# Mutating a minibinder against PTS sugar transporter subunit IIA

The target is subunit IIA of a PTS sugar transporter from Coriobacteriales, or possibly one domain of it. Its binding site is mostly helical, with a few loop residues, and mixes hydrophobic side chains with polar and charged ones.

Target sequence: MVGFVLTGHGEFAPGLASALDLFAGPQENFDVVPFDVRRAGEYPHLISGAIATMREHTDGVLVMCDLIGGTPYYQSMRASAMMPDVRVVAGANLPMVIETVFTRNANASATPDSLVTVALDAGKSGVESRLAS

Starting binder, 94 residues: GLDELVEFFAKAGERIADRTEASPDVDDAYISAAMKALRDMFGNAVNYIARVLKAEGERGDPEEAAREARRYRRQLDRHADRFLGRLARLRASL

Predicted structure:
Amino acid sequence: MVGFVLTGHGEFAPGLASALDLFAGPQENFDVVPFDVRRAGEYPHLISGAIATMREHTDGVLVMCDLIGGTPYYQSMRASAMMPDVRVVAGANLPMVIETVFTRNANASATPDSLVTVALDAGKSGVESRLAS
Amino acid sequence: GLDELVEFFAKAGERIADRTEASPDVDDAYISAAMKALRDMFGNAVNYIARVLKAEGERGDPEEAAREARRYRRQLDRHADRFLGRLARLRASL
Repeated sequence: MVGFVLTGHGEFAPGLASALDLFAGPQENFDVVPFDVRRAGEYPHLISGAIATMREHTDGVLVMCDLIGGTPYYQSMRASAMMPDVRVVAGANLPMVIETVFTRNANASATPDSLVTVALDAGKSGVESRLAS
Repeated sequence: GLDELVEFFAKAGERIADRTEASPDVDDAYISAAMKALRDMFGNAVNYIARVLKAEGERGDPEEAAREARRYRRQLDRHADRFLGRLARLRASL
């Protein structure tokens, strides 16, 4: 089973996890790590510890974060640089998280690599605007 | 609107079923996990839509809200049944 770490600026990760809970309920091997800019010095330890702990209990880890190039992304890439079977995706949104979680649950053979593909496709296709019908 | 939400779950469910059918590692346990994930996803979607429509009905027309909730439940159930049926047939073929 692949484990998830959801991270991002401020209330991004707790807020997104709260929304996920409405559509999926509680999820195994799914951790939330907020980045608090006011306590930025603590974050590298928090995120690296969360990734390492998740990896100990899982077959791999997918880190989902808010913004490419931001501190959550950068520190997650650093923390996982020497860890096989850990991948990081940025630009997370609710469609990405919902479909990726259920795809992991549906597929015992899922890997971090296969779930990156799912996350990118779901996240992009979930960004829509339609005219009123 | 809720039509678009139903479509989102239908597309997600179809992709999950497609990936399950295409997996080289498929066995009975794998298919059973996929079927459970699909049931959970569609069941939670039904519950979410029912809660939203109940809240709207309390501020307006509760009988119309109840009719709409049953309509969306039927739509989601049809989608779920279609995907679960595909996976049940795959399991029977193993």

The binder's first helix meets target F23, P95, I98, E99, F102, V118 and R130. Its second helix meets target F23, A24, F102 and N105 through N107.

All structures and binding effects here are computed rather than measured, and may be mistaken. Each trial mutates the incumbent, the best design so far, and is judged against it.

## Trial 1

Problem: Is the F9->M variant predicted to bind the target more strongly?

Solution: No, it is predicted to bind more weakly. In the binder's first helix, F9 rests against target F23. Methionine is also hydrophobic, but its flexible chain may be a poor substitute for contact between two rings. The variant cannot be placed reliably on the target, and F9 stays.

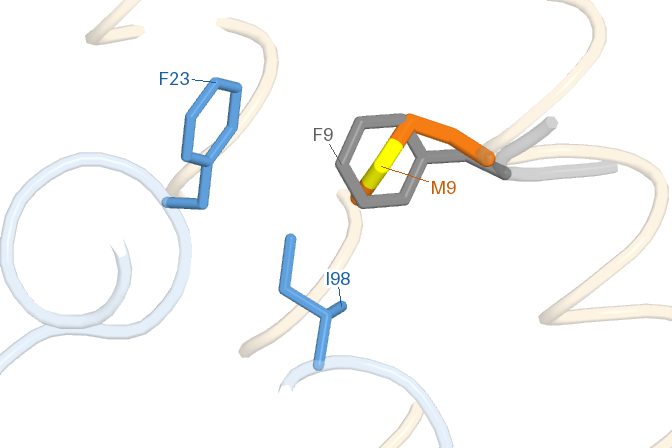
F9->M beside target F23 and I98, with the old side chain gray, the new one orange and target residues blue. These views use one predicted model apiece and draw its polar contacts as dashes; the description keeps to bonds found in a majority of the models.

## Trial 2

Problem: Could R15->Y weaken the interaction with the target?

Solution: Yes, it is expected to weaken it greatly. Binder R15, in the first helix, forms a salt bridge with target E99. Neutral tyrosine cannot pair charges, which probably contributes to the loss, although its own contacts are uncertain. R15 is kept.

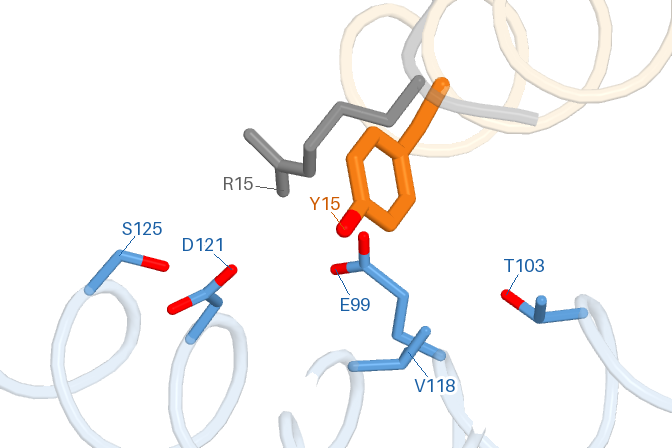
R15->Y with target E99, T103 and V118.

## Trial 3

Problem: Would F8->S likely compromise the binder's hold on the target?

Solution: Yes, the predicted hold loosens. Binder F8 lies against target P95 and I98. Small, polar serine would presumably leave that hydrophobic patch uncovered, though there is no dependable model of this complex. The incumbent stands.

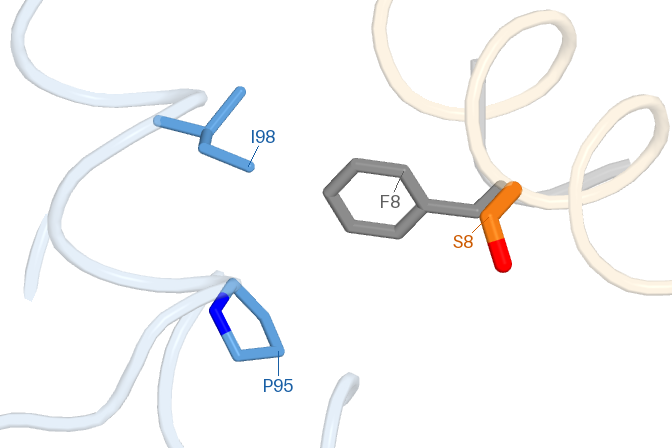
F8->S next to target P95 and I98.

## Trial 4

Problem: Does N44->V make the binder stick better to the target?

Solution: No, it makes predicted binding much worse. N44, in the binder's second helix, contacts target F23 and A24. Valine lacks the amide and branches close to the backbone, and either difference could matter. The variant's placement is uncertain, and N44 remains.

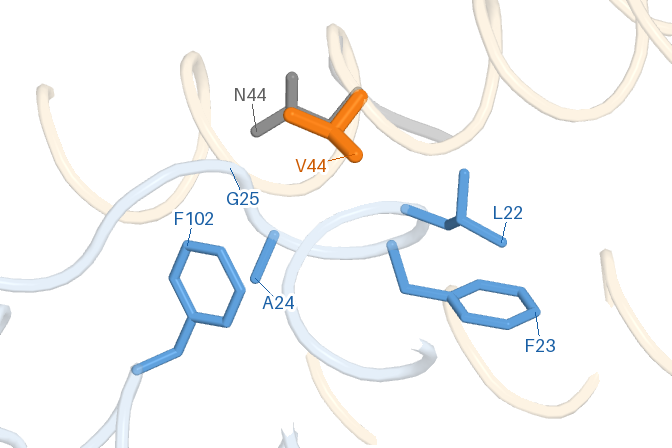
N44->V among target F23, A24, G25 and F102.

## Trial 5

Problem: Is the A34->L variant predicted to bind more strongly?

Solution: No, its computed binding is far weaker. Binder A34, in the second helix, sits against target A106. Leucine may be too large for such a close approach, but no trustworthy structure confirms a clash. Alanine stays.

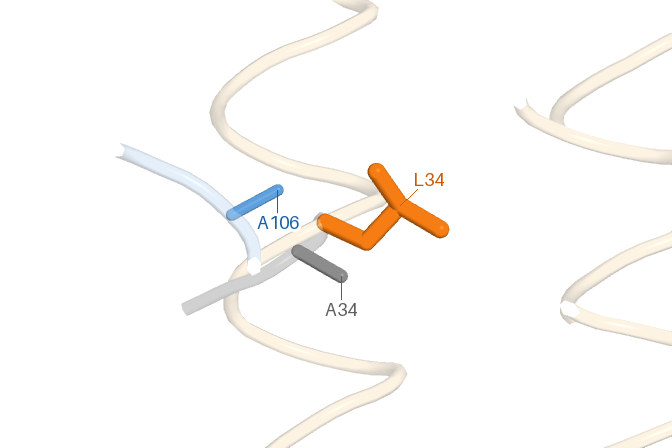
A34->L beside target A106.

## Trial 6

Problem: Could I16->G weaken the interaction?

Solution: Yes, a large loss is predicted. Binder I16 presses against the ring of target F102. Glycine removes that hydrophobic side chain and may also destabilize the first helix. How the variant would sit is unclear, and I16 is retained.

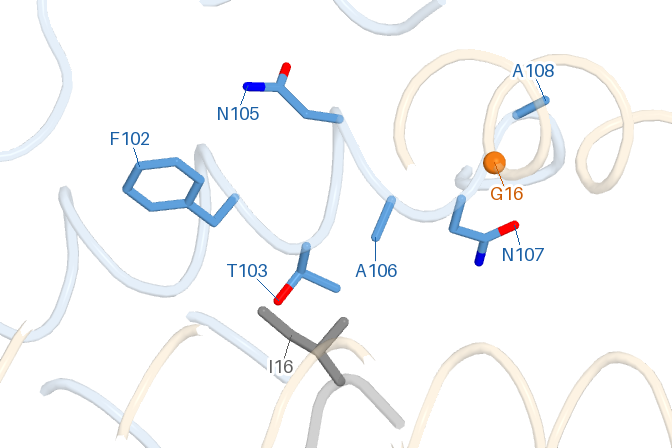
I16->G laid onto the incumbent's pose, near target F102, T103 and A106.

## Trial 7

Problem: Would R19->H likely compromise the binder's hold?

Solution: Yes, the hold is expected to suffer. Binder R19 makes a second salt bridge to target E99 and touches target V118. Histidine is shorter and mostly uncharged, so it probably cannot sustain the bridge, though its contacts are unresolved. R19 stays.

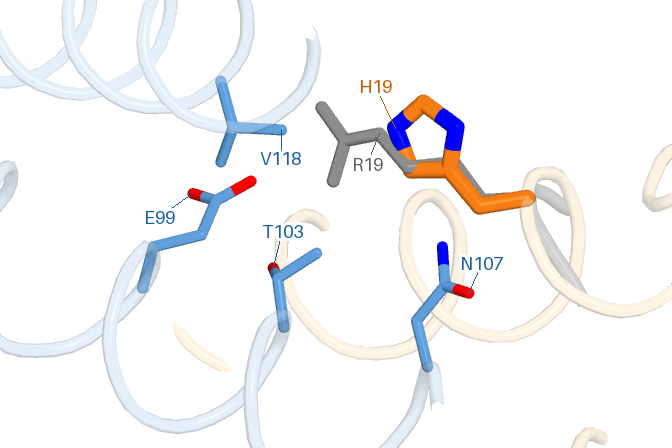
R19->H with target E99, T103, N107 and V118.

## Trial 8

Problem: In your view, does A33->S make the binder stick better?

Solution: Yes, it improves predicted binding. Alanine and serine both only graze target N105 and A106 from the second helix, so the local contacts do not explain the gain. Nearby, binder Y30 picks up a contact with target A106, suggesting a small shift in how the helix sits. This variant becomes the incumbent.

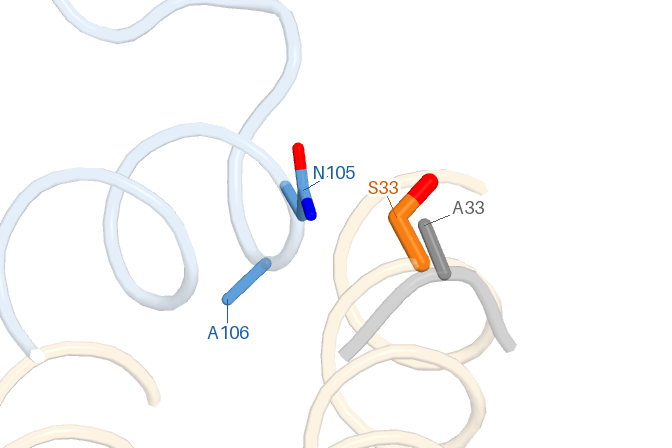
A33->S near target N105 and A106.

## Trial 9

Problem: Is the E4->Q variant predicted to bind more strongly?

Solution: No, its predicted binding is comparable. In the incumbent's first helix, E4 only brushes target R130, and glutamine does the same. The negative charge therefore seems to contribute little here. The mutation is not adopted.

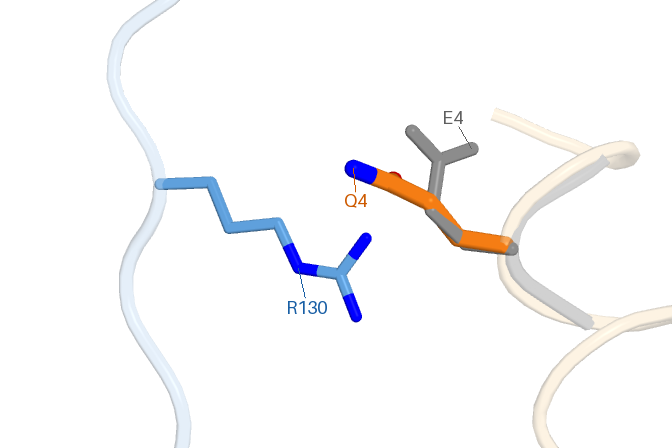
E4->Q beside target R130.

## Trial 10

Problem: Could D40->T weaken the interaction with the target?

Solution: Yes, the modelled interaction weakens. D40, in the binder's second helix, hardly reaches target F102, whereas threonine settles against it. Meanwhile, binder N44 gains a hydrogen bond to the backbone of target F23 but loses its packing against target A24. That rearrangement, or threonine's branching within a helix, may cost more than the new contacts return. D40 stays.

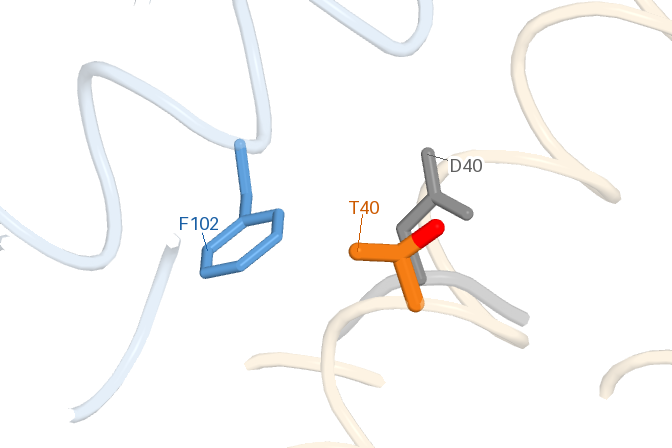
D40->T next to target F102.

## Trial 11

Problem: Would N44->Q likely compromise the binder's hold?

Solution: Unlikely; the predicted hold stays about the same. Glutamine preserves the contacts with target F23 and A24. The position apparently tolerates an amide side chain one carbon longer without benefiting, so the incumbent keeps N44.

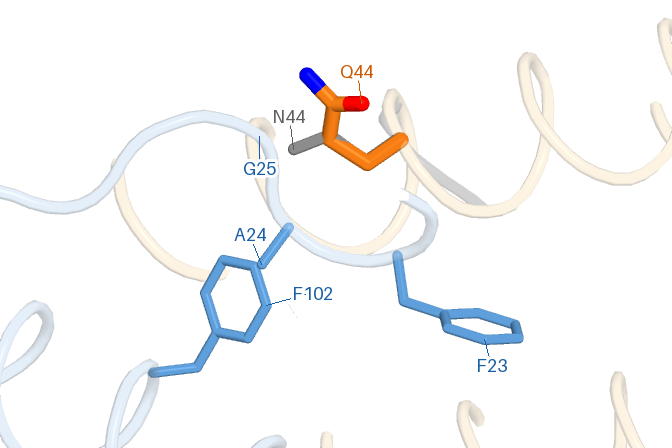
N44->Q with target F23, A24, G25 and F102.

## Trial 12

Problem: With binder S33 now in place, does N44->V make the binder stick better?

Solution: No, computed binding is again much worse. Valine still touches target F23 and A24, but binder L5 loses contact with target F23. Since asparagine and glutamine both serve, the position may need an amide or a side chain that is slim near the backbone. Valine is rejected.

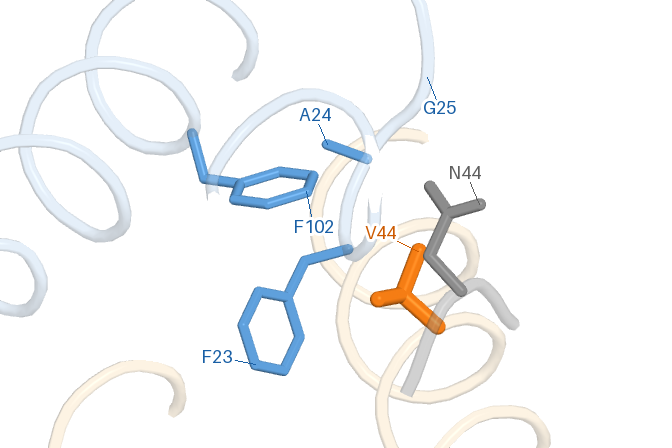
N44->V beside target F23, A24, G25 and F102.

## Trial 13

Problem: Is the Y48->L variant predicted to bind more strongly?

Solution: No, weaker binding is expected. Y48, in the binder's second helix, spans target L22 and F23. Leucine reaches only F23, and binder L5 loses its contact with that same residue. A broad ring seems to cover this patch better, and Y48 stays.

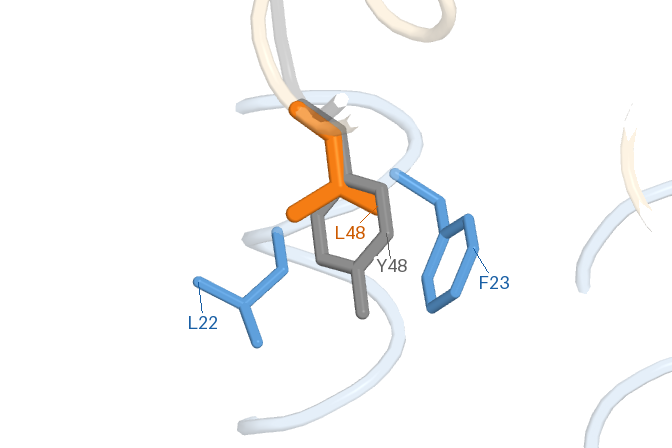
Y48->L near target L22 and F23.

## Trial 14

Problem: Could A12->V weaken the interaction?

Solution: Unlikely; it is predicted to strengthen it. This first-helix position leans on target E99 before and after the mutation. No new partner appears, but valine's two extra carbons may fill space along the glutamate's nonpolar stem. The new incumbent carries A33->S + A12->V.

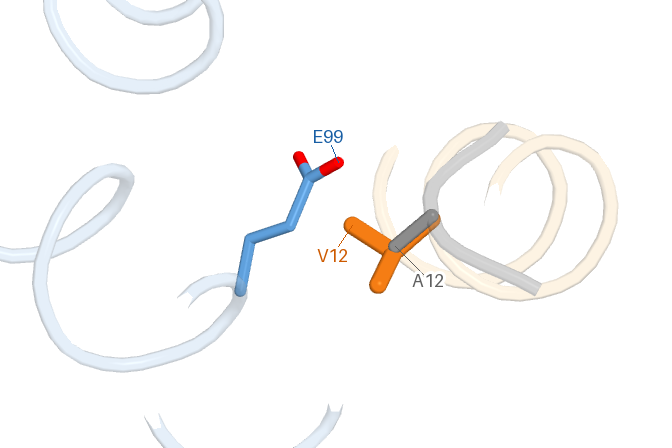
A12->V beside target E99.

## Trial 15

Problem: Would Y48->F likely compromise the binder's hold?

Solution: Unlikely; the modelled hold is similar. Phenylalanine still covers target L22 and F23, although binder N44 no longer packs against the latter. Together with the leucine result, this suggests that the ring matters more than the hydroxyl. The incumbent keeps Y48.

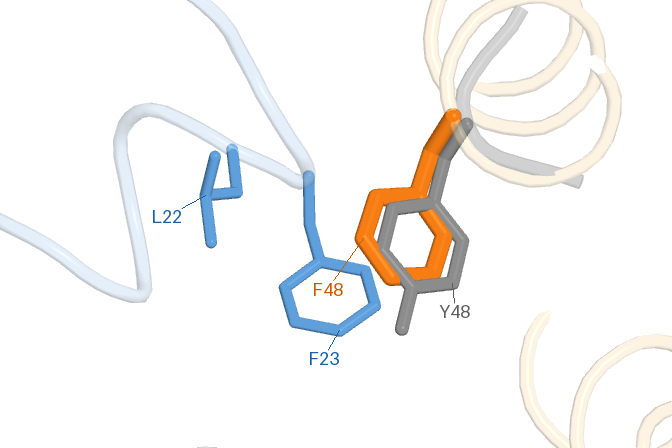
Y48->F with target L22 and F23.

## Trial 16

Problem: Does E4->L make the binder stick better to the target?

Solution: Yes, predicted binding improves. Where binder E4 only skims target R130, leucine lies against it. Removing the charge with glutamine makes little difference, so the gain plausibly comes from hydrophobic contact with arginine's long side chain. L4 joins the incumbent.

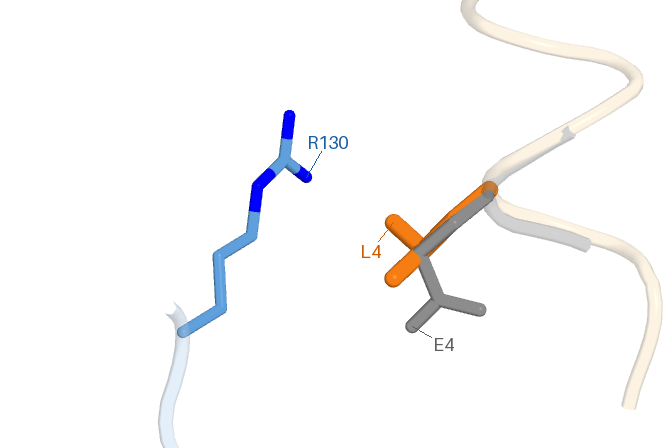
E4->L next to target R130.

## Trial 17

Problem: Is the Y30->Q variant predicted to bind more strongly?

Solution: No, the prediction is about the same. Y30, in the binder's second helix, contacts target A106 and N107 and forms a hydrogen bond with the latter. Glutamine retains only the packing against N107, suggesting that neither the ring nor that bond is essential. Y30 stays.

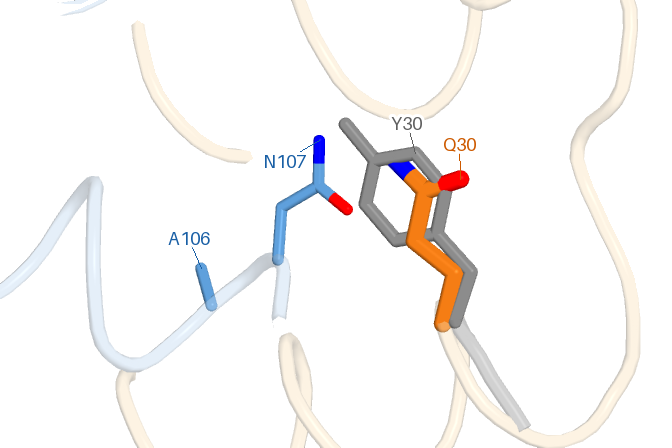
Y30->Q near target A106 and N107.

## Trial 18

Problem: Could Y30->R weaken the interaction with the target?

Solution: Unlikely; it is expected to stay similar. Arginine still rests on target N107, but gives up tyrosine's other contacts for a hydrogen bond to the backbone of target A106. This spot seems to accept varied side chains with polar ends. The incumbent is unchanged.

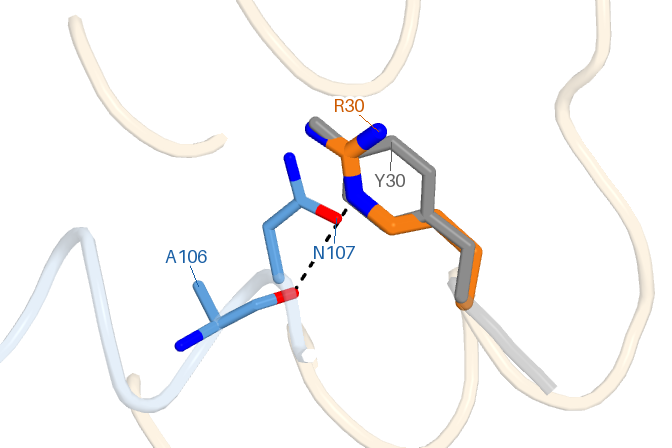
Y30->R with target A106 and N107.

## What the target wants from a binder

The best design overall carries E4->L + A12->V + A33->S. It is predicted to bind far better than the starting binder, and its interface is modelled with confidence.

Final sequence: GLDLLVEFFAKVGERIADRTEASPDVDDAYISSAMKALRDMFGNAVNYIARVLKAEGERGDPEEAAREARRYRRQLDRHADRFLGRLARLRASL

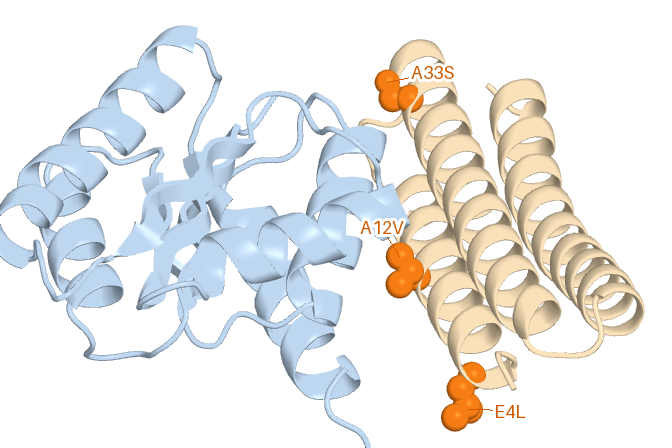
The final complex, with the target pale blue, the binder pale orange and side chains that differ from the start as orange spheres.

Along the first helix, the predictions favor substantial hydrophobic side chains: binder F8 against target P95 and I98, binder F9 against target F23, and binder I16 against target F102. They also favor arginines at binder positions 15 and 19, both paired with target E99. In the final model, binder R19 additionally forms a hydrogen bond with target T103. Charged target residues seem to offer packing surfaces too, with valine preferred at binder position 12 beside target E99 and leucine at position 4 beside target R130.

Along the binder's second helix, the predictions favor small residues near target A106, with serine at 33 and alanine at 34. Near target F23, they favor an amide at 44 and an aromatic ring at 48. Position 30 is permissive, accepting tyrosine, glutamine or arginine.

The largest predicted penalties, and so the changes most worth avoiding, come from tyrosine at binder position 15, glycine at 16, leucine at 34 and valine at 44. The predictions also discourage the tested replacements of rings by non-aromatic residues at 8, 9 and 48, histidine at 19, and threonine at 40, despite its added contact.